# Recognition of a bacterial HXTX phosphoesterase by a minibinder

The site on this bacterial HXTX phosphoesterase posed a problem of mixed chemistry. Its strands and loops placed aromatic and aliphatic side chains among polar and charged ones, so a partner had to cover nonpolar surface while replacing hydrogen bonds otherwise made with water. All structures and binding outcomes described here came from computation, and none was measured.

Target sequence: MPGANGIFVLSEIGGPLGERIRDVQRRFDPKLARETPPHVTLVGSSGVGPIVPSTPVERIRDALKPIADTTPALELPFERPHRFMQTNIVVLPLDPHGPLRRLHDRIARSGLPFARAKFTFTPHATLSFYPTLSRDAFRELLGMRFDEPVRLDRMTVYHTRDPQPAVKLLELPFEGA

Starting minibinder, 63 residues: SEEERFERLLEEVDEIAREEMGASPSQLEDLEDFLEGYVEDGYDRDDAEAAAEAFEMWIGFGW

This is the structural model for those sequences.
């Protein structure tokens, strides 16, 4: 992507679980740990692509706020750490067919303009995408266990424009029942 | 040689990443290191299109 210029919808992982994930990131991928909080991407990386960057923030808010207002906080199990095929990315996968699929699809059908889809919706939290992990590092990451469910209780909307730091545009708590 | 095959792979994937994917200079800084891991894991170094697809996946899932 030229300059990674797009608007992404994330849900950030807080609390002790978020701190544990960030500690893993600091150890295996310190650049990742410095650049973003631990998170799950709802829209922008898999499934529909990022929101078109020229989209006014007010239009994004108007589209997403009703969705956030009717989404309950989610508590979801991670699968075991997994290496995405042919890459150096190690992730904690989430179920692509459950509540996150429904949330993704509601956002995708909101009327916002999205970039072309490139990858099947594959929700996850990234532990590392460092380009040259050793075999020992992969073994260690893949052997970790994260048995606590992740709590996802808000959307955070970021505009990325490489090489500029990502800018948070909105934070929308999940307030559904 | 293995070195010559790797250099050919790097050149081809770099071209695809710039021309077809629009990869940024910061994304391309990691390409050689990514491909070293790709080849060490046993993926086909004669298939530049497959390697380029793996690289596209790598840079696309980072966010």

In the starting model, the binder faced the target with its second and third helices, the adjoining loops and a short C-terminal tail. Each trial introduced substitutions into the template, meaning the best design up to that point.

## Trial 1. A50E/M57F/F61M

A50E/M57F/F61M was predicted to bind better and became the template. In binder helix 3, Glu50 hydrogen-bonded to target Gln86, whereas alanine had lacked a steady partner. Phe57 kept methionine's contacts with target Thr87 and Phe119 and added Phe84. Met61 retained target Ser46 and Phe84 but exchanged Phe119 and His124 for Ser45. The new hydrogen bond and aromatic pairing plausibly helped, although their effects were not separated.

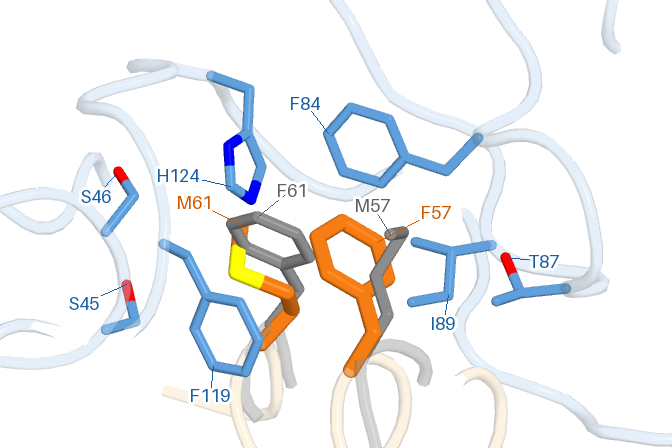
F61M and M57F, with old side chains gray, new ones orange, and target residues including Ser46, Phe84 and Phe119 blue. Only one of the repeated predictions is pictured each time, with dashes for its possible hydrogen bonds; only those that persist from model to model count as bonds in the text.

## Trial 2. F34L/Y43N/W63H

F34L/Y43N/W63H was computed to be strongly unfavorable, and no reliable complex emerged. In the template, binder Phe34 lay against target Thr87, and binder Tyr43 hydrogen-bonded to the backbone of target Gln86. The tail's Trp63 nestled among target residues including Phe8, Leu10 and Tyr158. Shrinking these aromatics together probably sacrificed too much packing.

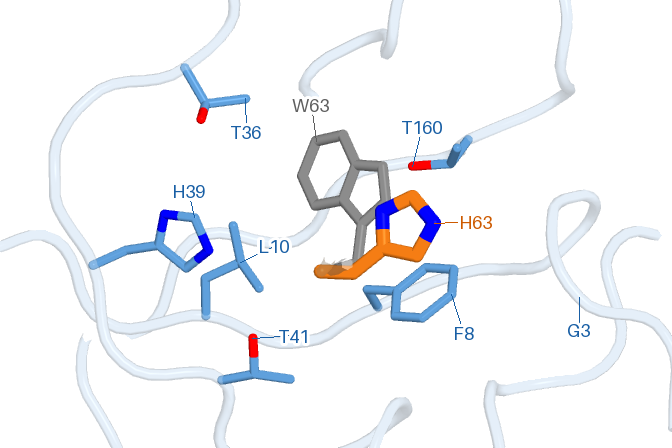
W63H beside target Phe8, Leu10 and Thr36.

## Trial 3. Q27Y

Q27Y was predicted to bind far worse. Gln27, in binder helix 2, had only grazed target Ala4 and Asp162, and the variant could not be placed with confidence. Those slight contacts did not explain the loss, though a rigid ring may have crowded this position.

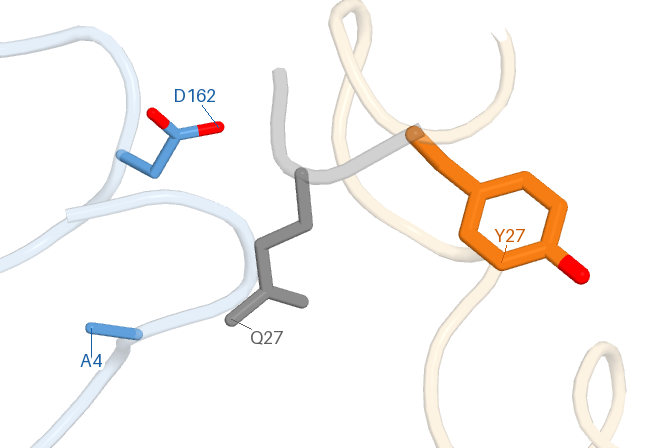
Q27Y with target Ala4 and Asp162.

## Trial 4. Y43F/A54V/M61A

Y43F/A54V/M61A came out far behind in the prediction, without a dependable binding mode. Binder Tyr43 and Ala54 had both rested against target Gln86, and binder Met61 against target Ser45, Ser46 and Phe84. Crowding by the branched valine and a gap left by methionine were both possible causes.

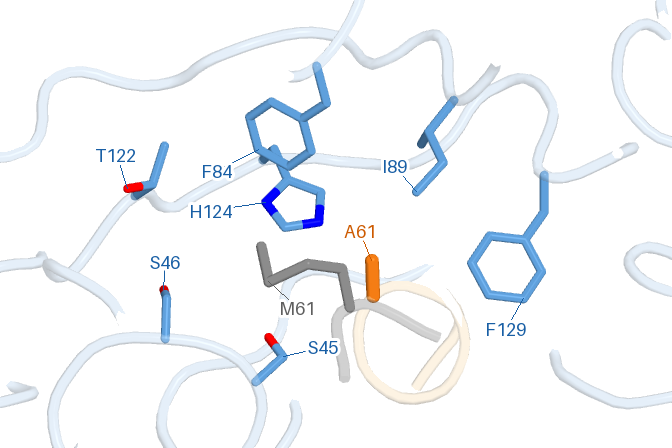
M61A near target Ser45, Ser46 and Phe84.

## Trial 5. S24A/D41E/F57L

S24A/D41E/F57L was predicted to be highly deleterious, and its orientation was uncertain. Binder Ser24 lost the hydroxyl suited to its hydrogen bond with target Asp162, the acid paired with target Arg83 grew longer, and the ring contacting target Phe84 and Phe119 disappeared. Any of these could have contributed.

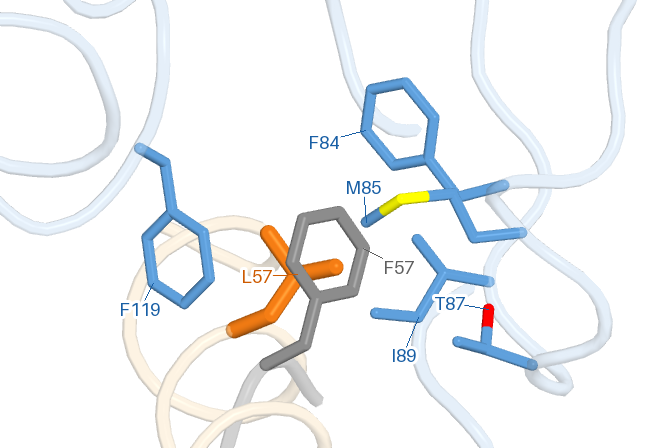
F57L among target Phe84, Thr87 and Phe119.

## Trial 6. W58F/M61H/G62R

W58F/M61H/G62R came out far ahead in the prediction and was carried forward. Binder Gly62 had merely brushed target Phe129; arginine lay against that ring and formed a salt bridge with target Glu35. Binder Phe58 kept target Ile89, Phe129 and Pro131, giving up tryptophan's Thr87 contact and hydrogen bond to the Phe129 backbone. Binder His61 met target Phe119 in place of methionine's partners. Arginine's combination of charge and packing offered a likely explanation, but it was not tested alone.

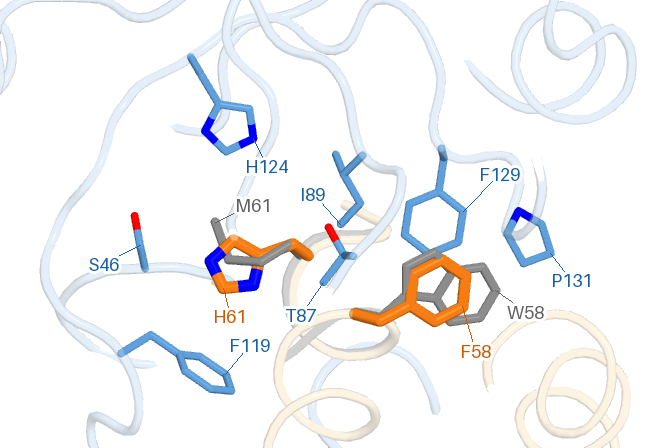
M61H and W58F with target Ile89, Phe119, Phe129 and Pro131.

## Trial 7. S26T

S26T was computed to be very unfavorable. Ser26, in binder helix 2, had hydrogen-bonded to target Asp162 and touched Pro163, but threonine held no lasting contact. The binder shifted: its Arg62 gained target Tyr130 and Asp162, its Asp33 and Phe58 left target Pro131, and its Glu50 released target Gln86. The added methyl group apparently fitted poorly in the original arrangement.

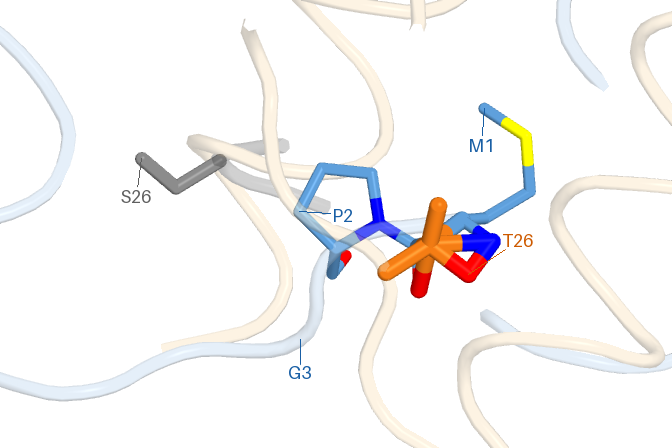
S26T near target Met1, Pro2 and Gly3, with the old binder laid onto the new pose.

## Trial 8. F57Q

With F57Q, the design was predicted to bind much worse and had no trustworthy pose. Binder Phe57 had packed with target Phe84 and Phe119. A flexible amide is costly to remove from water and covers rings poorly, so this isolated change suggested a need for nonpolar surface here.

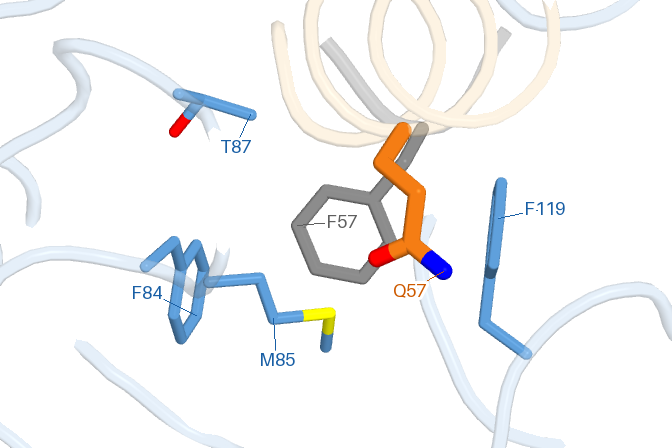
F57Q beside target Phe84, Met85 and Phe119.

## Trial 9. G37Y/D41W/H61L

G37Y/D41W/H61L was predicted to be strongly deleterious, leaving the complex poorly defined. Binder Gly37 had just reached target Asn88 and Thr132, while binder Asp41 had paired with target Arg83. Large rings at these helix 2 positions removed that charge and may have obstructed docking. The effect of replacing binder His61, next to target Phe119, could not be distinguished.

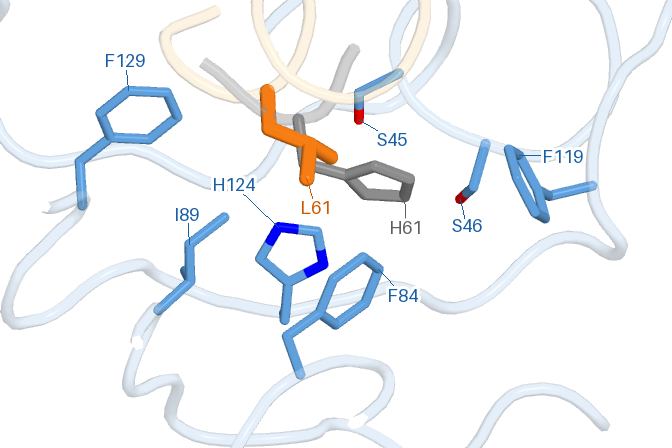
H61L among target Ser46, Phe119 and His124.

## Trial 10. W63A

W63A fell far behind in the prediction. The binder's terminal indole had contacted target Phe8, Leu10, Thr36, Thr160 and Ala166. Alanine only skimmed target His39 and Thr41, losing the backbone hydrogen bond to the latter. Binder Asp33 and Phe58 also parted from target Pro131, suggesting that the tryptophan steadied the wider interface.

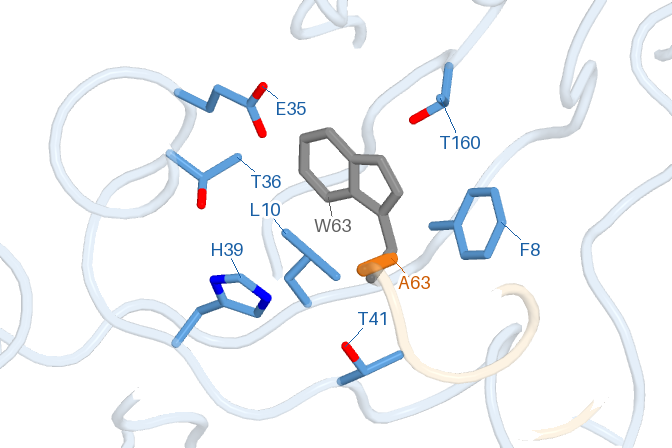
W63A with target Phe8, Leu10, His39 and Thr41.

## Trial 11. E50Q/F57L/F58A

E50Q/F57L/F58A was predicted to bind far worse, with no credible placement. Binder Phe57 had covered target Phe84 and Phe119, and binder Phe58 target Ile89, Phe129 and Pro131. Glutamine could in principle preserve the hydrogen bond to target Gln86, making the missing rings the likelier cause.

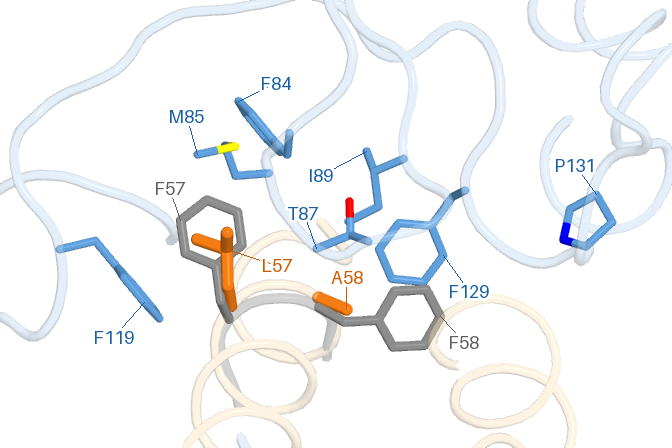
F58A and F57L near target Phe84, Ile89, Phe119 and Phe129.

## Trial 12. E50N/I59L/G60E

E50N/I59L/G60E was computed to be highly unfavorable. Binder Glu60 improved on glycine's marginal contacts, pairing with target Lys118 and lying against Phe119. However, the binder's shorter Asn50 lost the hydrogen bond to target Gln86, and its Leu59 lost isoleucine's packing with target Met1. Binder Arg62 also approached the like-charged target Lys31. These costs seemingly outweighed the new salt bridge.

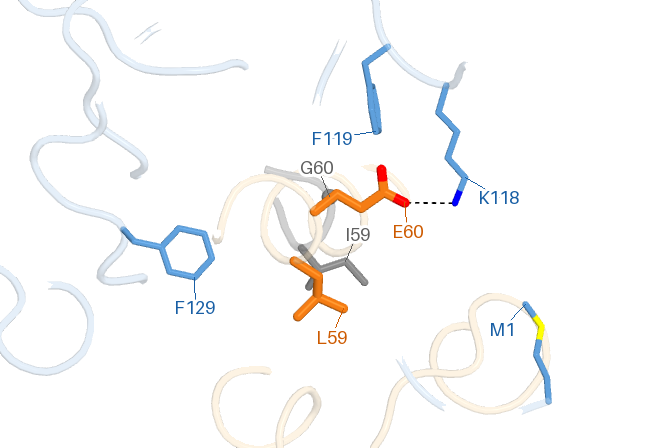
G60E and I59L with target Met1, Lys118, Phe119 and Phe129.

## Trial 13. M21V

M21V was predicted to be beneficial and entered the template. Met21, in binder helix 1, had scarcely touched target Met1, and valine made no persistent contact. Elsewhere, binder Asp30 gained a salt bridge to target Lys31 and packing with Tyr130, while binder Arg62 settled against target Glu35. The benefit was presumably indirect, perhaps through adjusted helix packing.

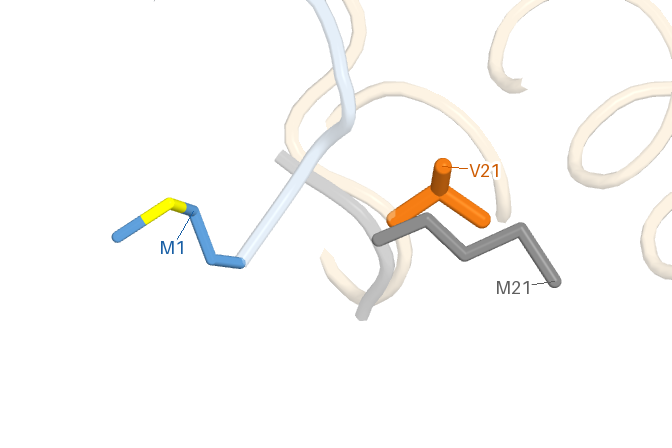
M21V and target Met1.

## Trial 14. S24P/Y38F/R62D

S24P/Y38F/R62D came out far behind in the prediction, with its docking unresolved. Binder Arg62 had engaged target Glu35, Phe129 and Tyr130, so aspartate probably turned attraction to Glu35 into repulsion. Proline also removed the binder's hydrogen-bond donor for target Asp162, and binder Tyr38, which had leaned on target Gln86, lost its hydroxyl.

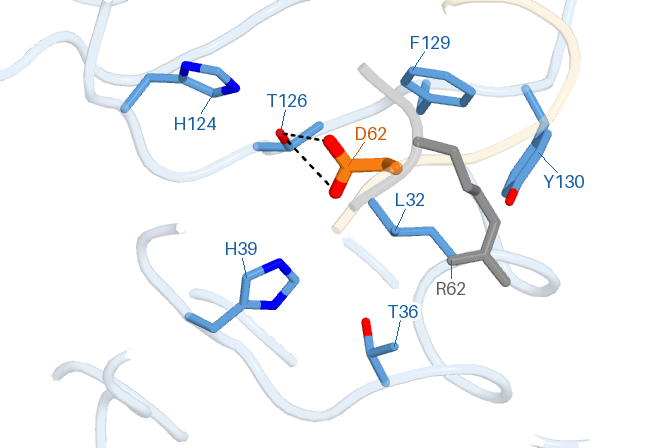
R62D near target Thr36, Phe129 and Tyr130.

## Trial 15. D33E/E50F/H61Y

D33E/E50F/H61Y was predicted to be severely deleterious and gave no reliable structure. Phenylalanine could not replace the hydrogen bond from binder Glu50 to target Gln86. The other substitutions enlarged side chains already touching target Pro131 and Phe119, possibly causing crowding.

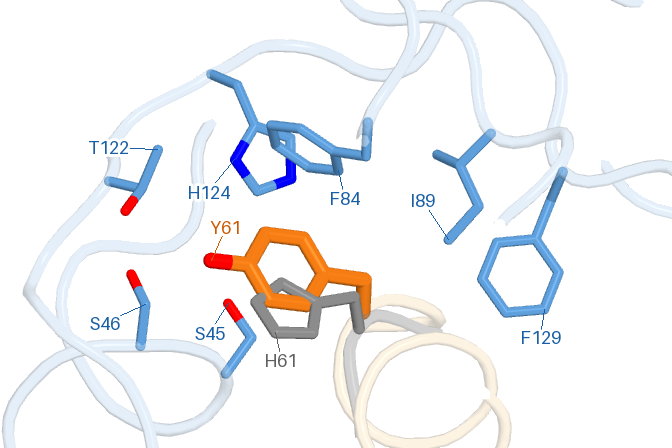
H61Y among target Ser46, Phe84 and His124.

## Trial 16. F34L/E50K/F57Y

F34L/E50K/F57Y was predicted to bind much worse, and its geometry remained in doubt. Leucine reduced the surface offered to target Thr87, and lysine replaced an acceptor facing target Gln86 with a charged donor. Tyrosine may have forced a hydroxyl into the nonpolar surroundings of target Phe84 and Phe119.

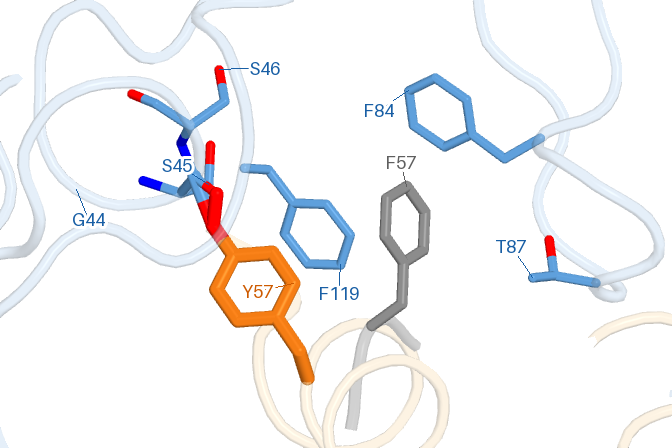
F57Y beside target Phe84, Thr87 and Phe119.

## Trial 17. F58W/G60F/R62H

F58W/G60F/R62H was computed to be strongly unfavorable. Binder Trp58 restored the hydrogen bond to the backbone of target Phe129, and binder Phe60 packed against target Gly3, Ala4 and Phe119, where glycine had offered little. Yet binder His62 reduced the salt bridge with target Glu35 to a hydrogen bond, and both it and binder Asp30 lost target Tyr130. Added packing apparently could not compensate for the weakened polar network.

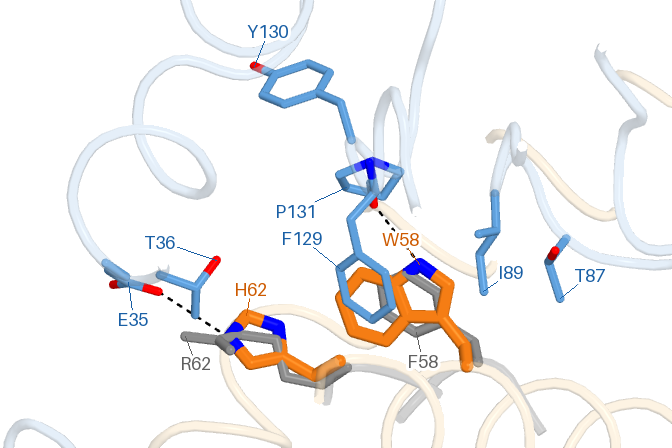
F58W and R62H with target Glu35, Phe129 and Tyr130.

## The resulting design

The best design came from trial 13. It carried M21V/A50E/M57F/W58F/F61H/G62R relative to the start and was predicted to bind far better, with a confidently modelled interface.

Final sequence: SEEERFERLLEEVDEIAREEVGASPSQLEDLEDFLEGYVEDGYDRDDAEEAAEAFEFFIGHRW

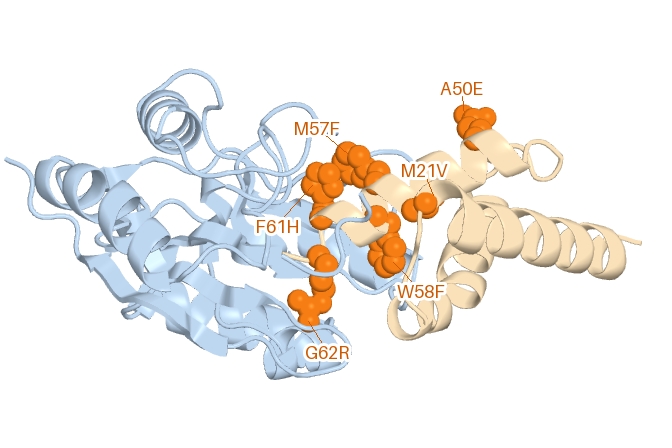
The whole final complex, with the target pale blue, the binder pale orange, and side chains that differ from the start as orange spheres.

## What the target wanted from a binder

The predictions favored an aromatic core: binder Phe57 against target Phe84 and Phe119, binder Phe58 against target Ile89, Phe129 and Pro131, and binder Trp63 beside target Phe8 and Leu10. Single substitutions supported positions 57 and 63 most directly. Preferences at 58 and 61 were less certain, since both always changed alongside other positions.

Around this core, the favored design matched polar partners. The binder's Ser24 and Ser26 hydrogen-bonded to target Asp162, and its Tyr43 and Glu50 to target Gln86. Its Arg62 paired with target Glu35, and its Asp30, Asp41 and Glu56 with target Lys31, Arg83 and Lys118, respectively. Away from direct contact, valine was preferred to methionine at binder position 21.

The predictions argued against branching at binder position 26, a bulky ring at 27, a polar amide at 57 and a small side chain at 63. Combinations that replaced binder Glu50 or Arg62 also fared poorly, even when they gained contacts elsewhere.